Target, a bacterial thioredoxin-like fold domain-containing protein: MKKIYIFGKPTCSVCKDAYNKIRYFKEKKDFNAEVIYFDMESVDGLTEGAYCEVFDIPTIIIFDEQKKELARWVKKPPISEEFLPYL

Starting binder, a 123-residue nanobody (VHH): QLQLQESGPGLVKPSETLSLTCTVSGGRISSEFFWWGWIRQPPGKGLEWIGDINYSGGTIYNPSLENRVTISVDTSKNQFSLKLSSVTAADTAVYYCARSIYYKGRRIIFPVRGQGTLVTVSS

Predicted starting complex, target first:
């Protein structure tokens, strides 16, 4: 199953909007990917952000079934036409 | 991929100031999520933490060195630096720059550091 990582924090409205949009499209398109939000103000989110080399938020990363990075968007979240082709 | 590279003089005279620069590539030092800092290893001894700096210029220094150490950041060059004043032979060591993570005031080091540079304090 592919994975979509979304890195953000509670005070980041752009991060929240990106997460809500991607969840909306998961619900409508029923794509076979897990959508996971990482809070960079938490130890788990900060740790995963370090492993993924996340220096800015929002950052959205799509991984294939082997955890290989397929795409990344930094600060400007993707529109559906940009992220759906990877799923 | 994040990479850190130390640069600076390998030889410093006693009583002078040791000055090193770390150049960061594959990432930005102005990121709010990470700290940047220095550690050293004297010959035949363990690693000693020197200090860390964050994106806003906040610093935390090893108390045993804090009266002699200054760490600064130059975001336009994606570099940060170490100055250690009034050096003696005891300051001879391999110096490493590193990225650190802090959580609730505690440093959690992920092993991303430079390859190190030997600085010898000698007449």
């Amino acid at each position: 199953m592919k994975k979509i990582y979304i890195f953000g924090k509670p005070t980041c409205s752009v991060c929240k909007d990106a997460y809500n949009k991607i969840r909306y499209f998961k619900e409508k398109k029923d794509f076979n990917a897990e959508v996971i939000y990482f809070d960079m103000e938490s130890v788990d989110g900060l740790t995963e952000g370090a492993y993924c080399e996340v220096f800015d938020i929002p950052t959205i990363i799509i991984f294939d079934e082997q955890k290989k990075e397929l795409a990344r968007w930094v600060k400007k979240p993707p529109i559906s036409e940009e992220f759906l082709p990877y799923l | 991929q994040l990479q850190l590279q130390e640069s600076g003089p390998g030889l410093v005279k006693p009583s002078e100031t040791l000055s090193l620069t770390c150049t960061v590539s594959g990432g930005r030092i102005s990121s709010e999520f990470f700290w940047w800092g220095w550690i050293r290893q004297p010959p035949g001894k363990g690693l000693e933490w020197i200090g860390d700096i964050n994106y806003s210029g906040g610093t935390i220094y090893n108390p045993s060195l804090e009266n002699r150490v200054t760490i600064s950041v130059d975001t336009s060059k994606n570099q940060f630096s170490l100055k250690l004043s009034s050096v003696t032979a005891a300051d001879t060591a391999v110096y490493y720059c590193a990225r650190s993570i802090y959580y609730k005031g505690r440093r959690i080091i992920f092993p991303v550091r430079g390859q190190g540079t030997l600085v010898t304090v000698s007449s």

The site centres on a helical stretch of the target, V43 to Y51, and its flanking loops, M40 to S42 and E53 to I57. The binder's CDR1 gathers around target F55 and reaches K9, while CDR3 lies along the helix. Numbering is sequential along each chain and follows no antibody scheme. All structures and binding outcomes here are computed, not measured. Each variant is compared with its parent, the best design so far.

## Variant 1: K104→R

Binder K104, in CDR3, makes no lasting contact with the target. Introduced into this binder, K104→R is predicted to be a neutral change for binding. The arginine finds no steady partner either, which probably explains why exchanging these positive side chains matters little. Binder F33 loses its contact with target D56, and the parent is kept.

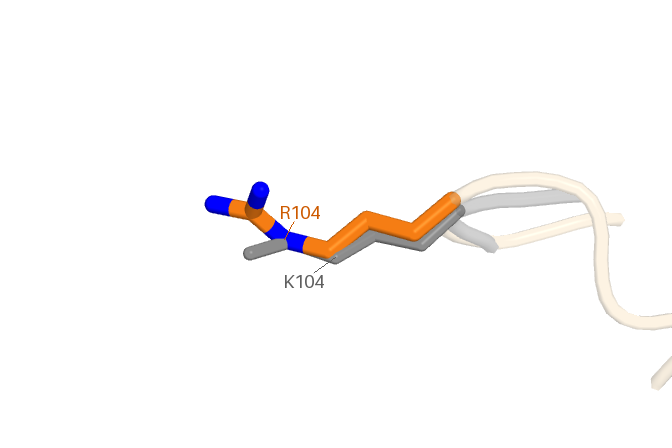
K104→R, with the old side chain gray and the new one orange; target residues, blue in the close-ups, are too distant to appear here. Throughout, dashed lines are the polar contacts of just the one model drawn; the description keeps to bonds found in a majority of the models.

## Variant 2: G27→E and Y103→T

Binder G27, in CDR1, grazes target F55, while Y103, in CDR3, rests against target S42 and V43. When introduced together, G27→E and Y103→T severely impair predicted binding. No reliable complex emerges. Losing the ring at 103 or adding a charged side chain at 27 could each be responsible.

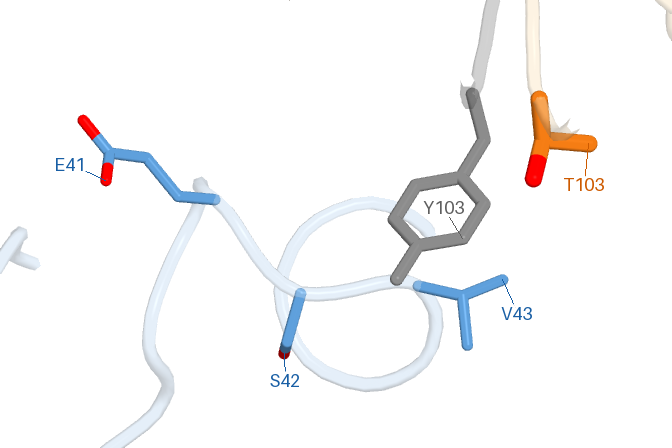
Y103→T, laid onto the parent's pose, beside target E41, S42 and V43.

## Variant 3: S31→G

Binder S31, in CDR1, sits against target F55 and hydrogen-bonds to its backbone. For S31→G, the model expects binding to fall. The variant cannot be placed with confidence. Glycine has no hydroxyl and makes a loop more flexible, so it may both remove a polar anchor and loosen CDR1.

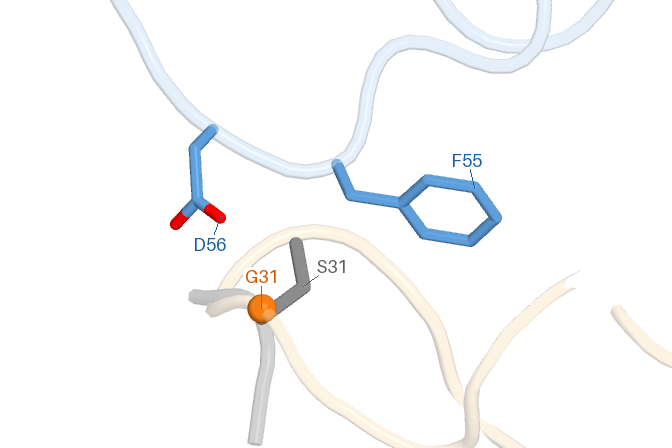
S31→G beside target F55 and D56.

## Variant 4: S31→I and F110→M

Binder S31 bonds to the backbone of target F55, and F110, in CDR3, covers target T47, A50 and Y51. With S31→I and F110→M, modelled binding weakens sharply. There is no trustworthy pose to inspect. Isoleucine's side chain cannot hydrogen-bond and methionine lacks a flat ring to lay on the helix, but their effects cannot be separated.

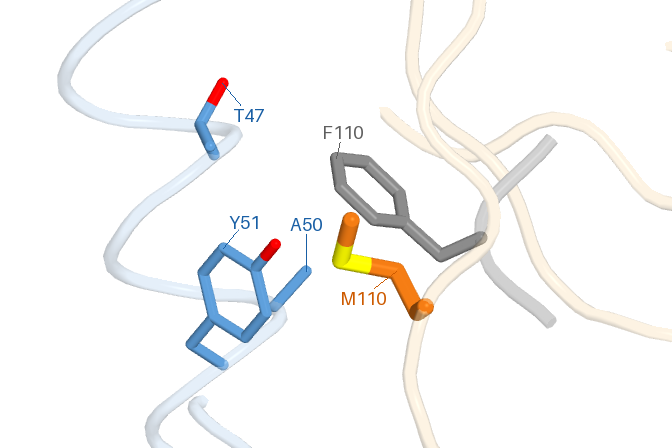
F110→M beside target T47, A50 and Y51.

## Variant 5: R28→Y

Binder R28, in CDR1, forms a salt bridge with target D56. All told, the R28→Y variant is predicted to bind the target more strongly. The tyrosine gives up the salt bridge and lies against target F55. Covering that hydrophobic ring is plausibly worth more than an ion pair that competes with water. This variant becomes the parent.

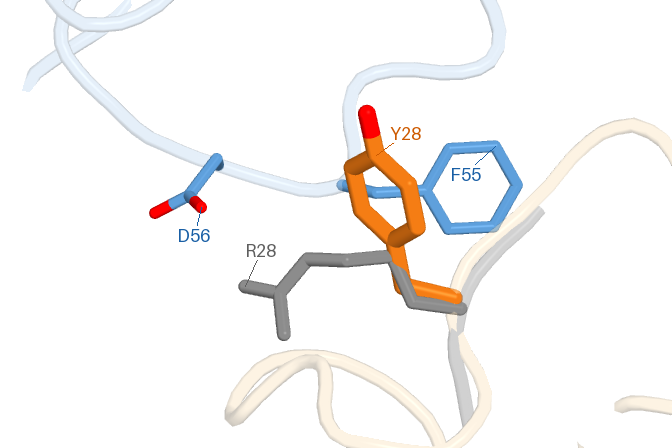
R28→Y beside target F55 and D56.

## Variant 6: F34→L

In the new parent, F34 of CDR1 nestles against target A50, V54 and F55. With F34→L, computed affinity for the target drops steeply. No dependable binding mode is found. Leucine is also hydrophobic, so this spot at the end of the helix seems to need the size or flatness of an aromatic ring.

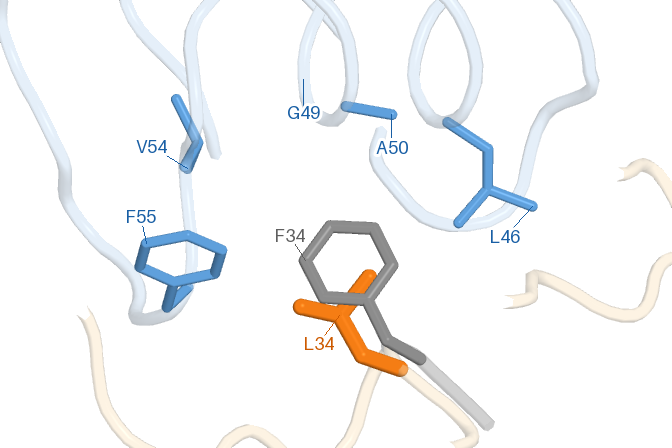
F34→L among target L46, G49, A50, V54 and F55.

## Variant 7: G27→Y and Y102→L

Binder G27 only brushes target F55, and Y102, in CDR3, only brushes target L46. Introduced into the parent, G27→Y and Y102→L are a major setback for predicted binding. The pose becomes uncertain, and such faint original contacts do not explain the loss. CDR1 may need glycine's small size or backbone freedom, though neither mutation is tested alone.

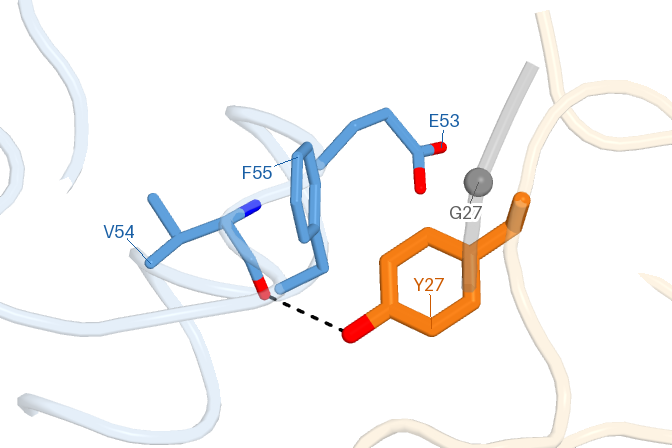
G27→Y beside target E53, V54 and F55.

## Variant 8: Y102→R and Y103→H

Binder Y102 lies just within reach of target L46, and Y103 leans on target S42 and V43. When introduced together, Y102→R and Y103→H have little effect on modelled binding. R102 stays marginal, while H103 keeps the tyrosine's contacts and adds a hydrogen bond to the backbone of target E41. Histidine's ring appears to be an adequate substitute, although the two mutations could offset each other. Neither is carried forward.

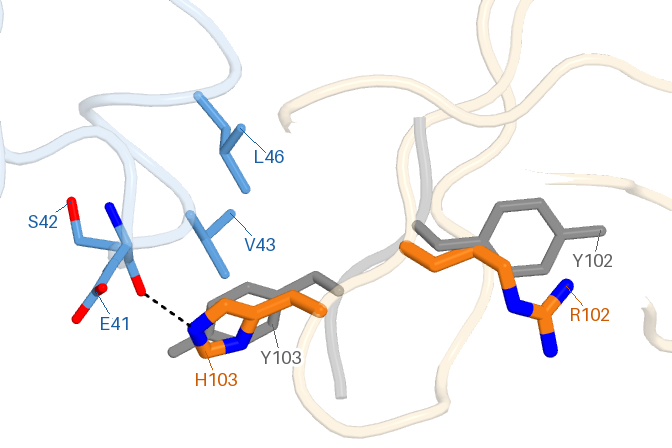
Y102→R and Y103→H beside target E41, S42, V43 and L46.

## Variant 9: F33→I

Binder F33, in CDR1, contacts target M40, F55, D56 and I57. For F33→I, the model expects binding to fall a long way. It finds no convincing placement for the binder. Phenylalanine spans the loops on both sides of the helix, a largely hydrophobic gap that the shorter, branched isoleucine probably cannot fill.

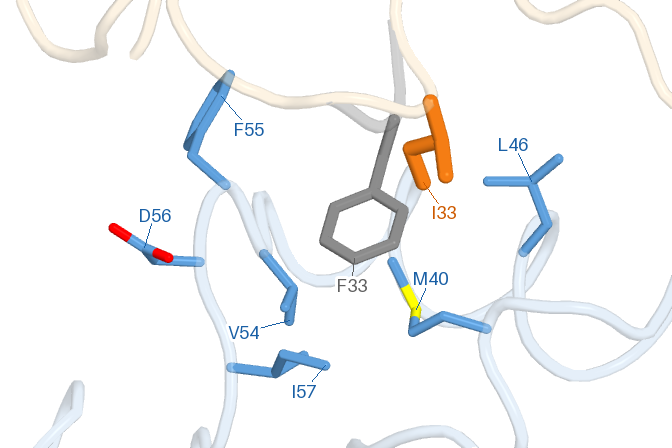
F33→I, laid onto the parent's pose, among target M40, L46, V54, F55, D56 and I57.

## Variant 10: F34→V

The ring of binder F34 meets target A50, V54 and F55. With F34→V, predicted binding weakens greatly. The complex is too uncertain to assign contacts. Valine is smaller still than leucine, which supports the inference that hydrophobicity alone is not enough here.

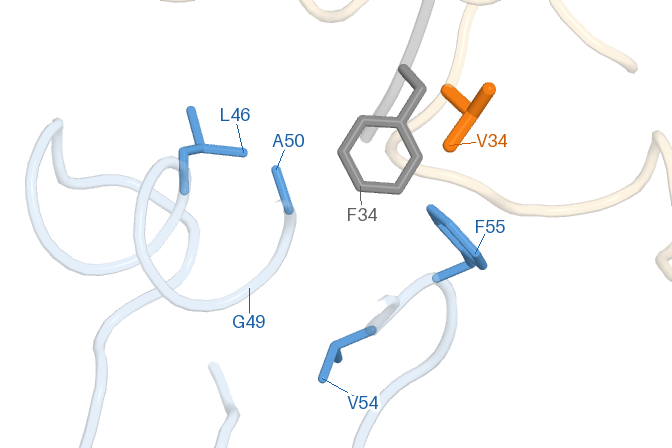
F34→V among target L46, G49, A50, V54 and F55.

## Variant 11: S31→F and F34→L

Binder S31 hydrogen-bonds to target F55, and F34 touches that same residue along with A50 and V54. All told, the variant with S31→F and F34→L is expected to bind far more weakly. It has no reliable pose. F34→L already causes a large loss alone, so this says little about phenylalanine at 31, except that it does not compensate.

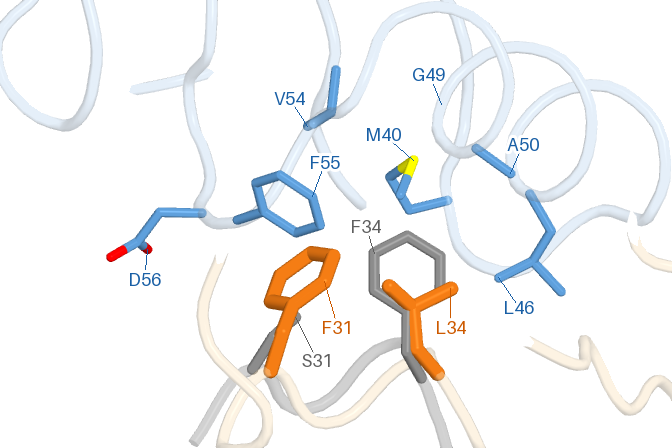
S31→F and F34→L with target residues including M40, A50, V54, F55 and D56.

## Variant 12: G27→L and F110→V

Binder G27 skims target F55, and in this parent F110 rests on target Y51. With G27→L and F110→V, affinity is predicted to decrease sharply. The binder's position is unresolved. Leucine may crowd CDR1, or valine may fall short of the helix; the blame cannot be assigned to either.

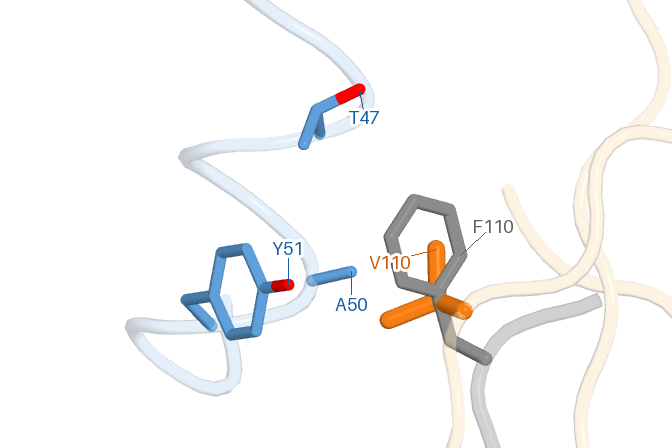
F110→V beside target T47, A50 and Y51.

## Variant 13: Y103→R

Binder Y103 covers target S42 and V43, where the helix begins. Introduced alone, Y103→R is a large setback for modelled binding. No credible complex results. A flexible, charged side chain is probably a poor replacement for a ring against valine, which fits the tolerance of histidine in variant 8.

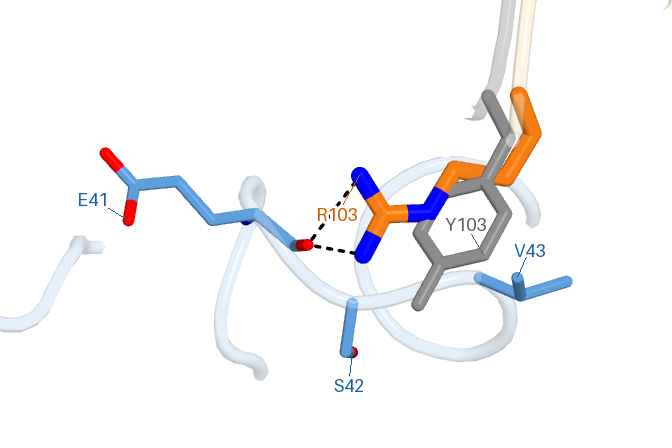
Y103→R beside target E41, S42 and V43.

## Variant 14: F34→Y

Binder F34 presses against target A50, V54 and F55 with a wholly nonpolar side chain. When introduced into the parent, F34→Y improves predicted binding. Tyrosine keeps those contacts and hydrogen-bonds to the backbone of target G49, A50 and V54. Elsewhere, binder L2 gains packing against target E53, and binder I101 against target T47.

Helix ends often leave backbone groups without partners, and the hydroxyl likely satisfies these while the ring preserves the fit. This variant, carrying Y28 and Y34, becomes the parent.

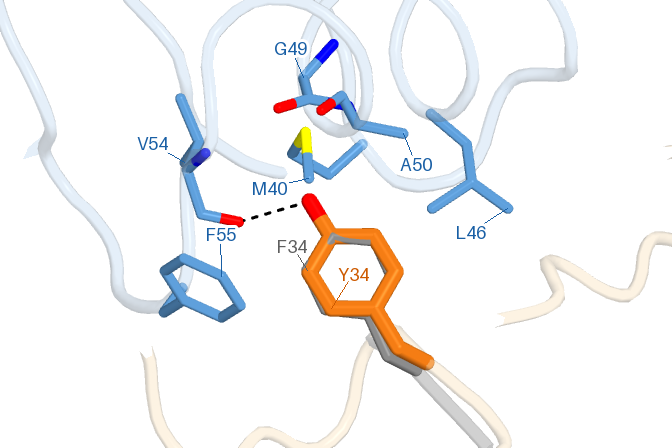
F34→Y among target M40, L46, G49, A50, V54 and F55.

## Variant 15: Y103→F and I109→E

Binder Y103 lies on target S42 and V43, while I109, also in CDR3, has no stable target contact. For Y103→F with I109→E, the model expects binding to rise. F103 keeps the same partners, and E109 just reaches target T47. The hydroxyl at 103 seems dispensable, but these small contact changes do not reveal which mutation helps. Both pass into the new parent.

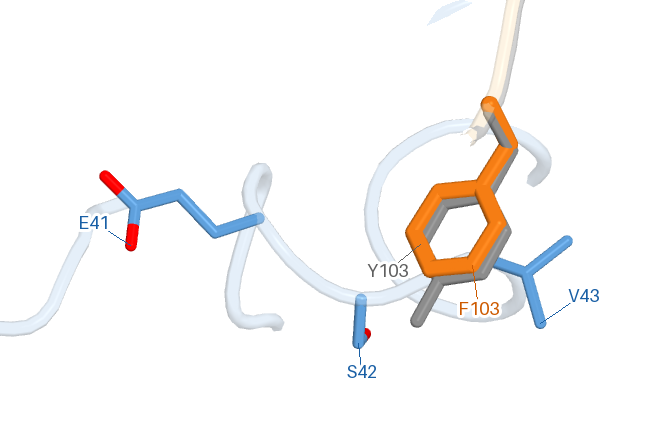
Y103→F beside target E41, S42 and V43.

## Variant 16: Y28→V and R99→Y

Binder Y28 lies against target F55, and R99, in CDR3, rests on target A50 and hydrogen-bonds to its backbone. With Y28→V and R99→Y, computed binding weakens. V28 hardly reaches F55, and Y99 keeps the hydrogen bond but loses the packing. Either loss may outweigh the contacts regained by binder F33 with target L46 and by binder F110 with target T47 and A50. The parent is kept.

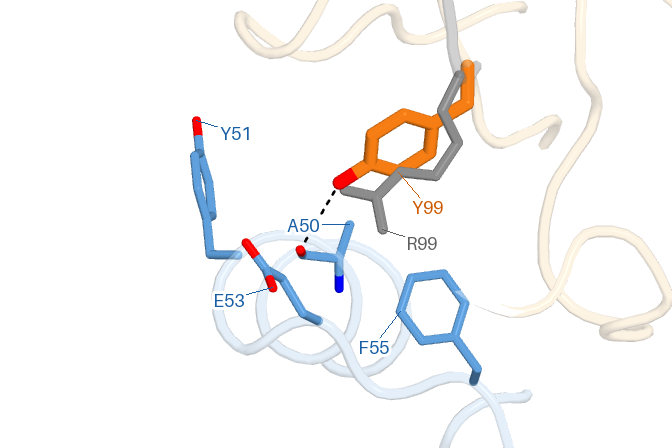
R99→Y beside target A50, Y51, E53 and F55.

## The resulting design

The best design is variant 15, carrying R28→Y, F34→Y, Y103→F and I109→E: QLQLQESGPGLVKPSETLSLTCTVSGGYISSEFYWWGWIRQPPGKGLEWIGDINYSGGTIYNPSLENRVTISVDTSKNQFSLKLSSVTAADTAVYYCARSIYFKGRRIEFPVRGQGTLVTVSS

It is predicted to bind far better than the starting binder, and its interface is modelled with confidence.

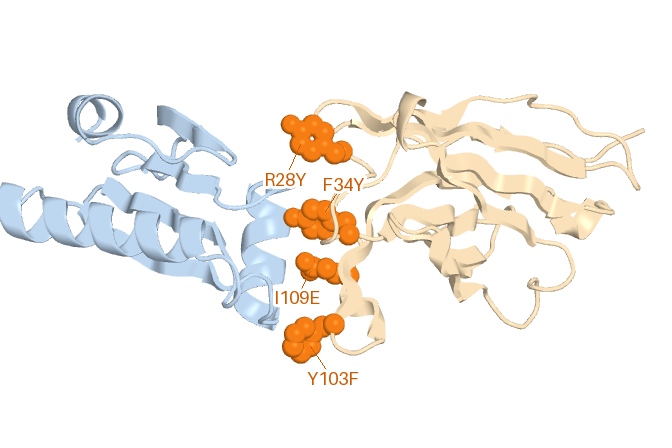
The whole final complex, with the target pale blue, the binder pale orange and the side chains that differ from the start as orange spheres.

## What this target wants

The predictions favor an aromatic-rich CDR1 around target F55, which is contacted by binder Y28, S31, F33, Y34 and W36, along with framework L2. Tyrosine is preferred to arginine at 28, serine to glycine at 31, and phenylalanine to isoleucine at 33. Position 34 does best with tyrosine, whose ring packs while its hydroxyl can reach the target backbone. Binder E32 adds a salt bridge to target K9, though it is never varied.

Along the helix, the favored design sets binder R99 on target A50, I101 on L46 and T47, and a ring at 103 on S42 and V43, with phenylalanine doing best there in combination with E109.

The predictions argue against smaller aliphatic side chains at binder positions 33 and 34, glycine at 31 and arginine at 103. Keeping G27 and F110 is also prudent: every variant that replaces either fares much worse, though always alongside another mutation.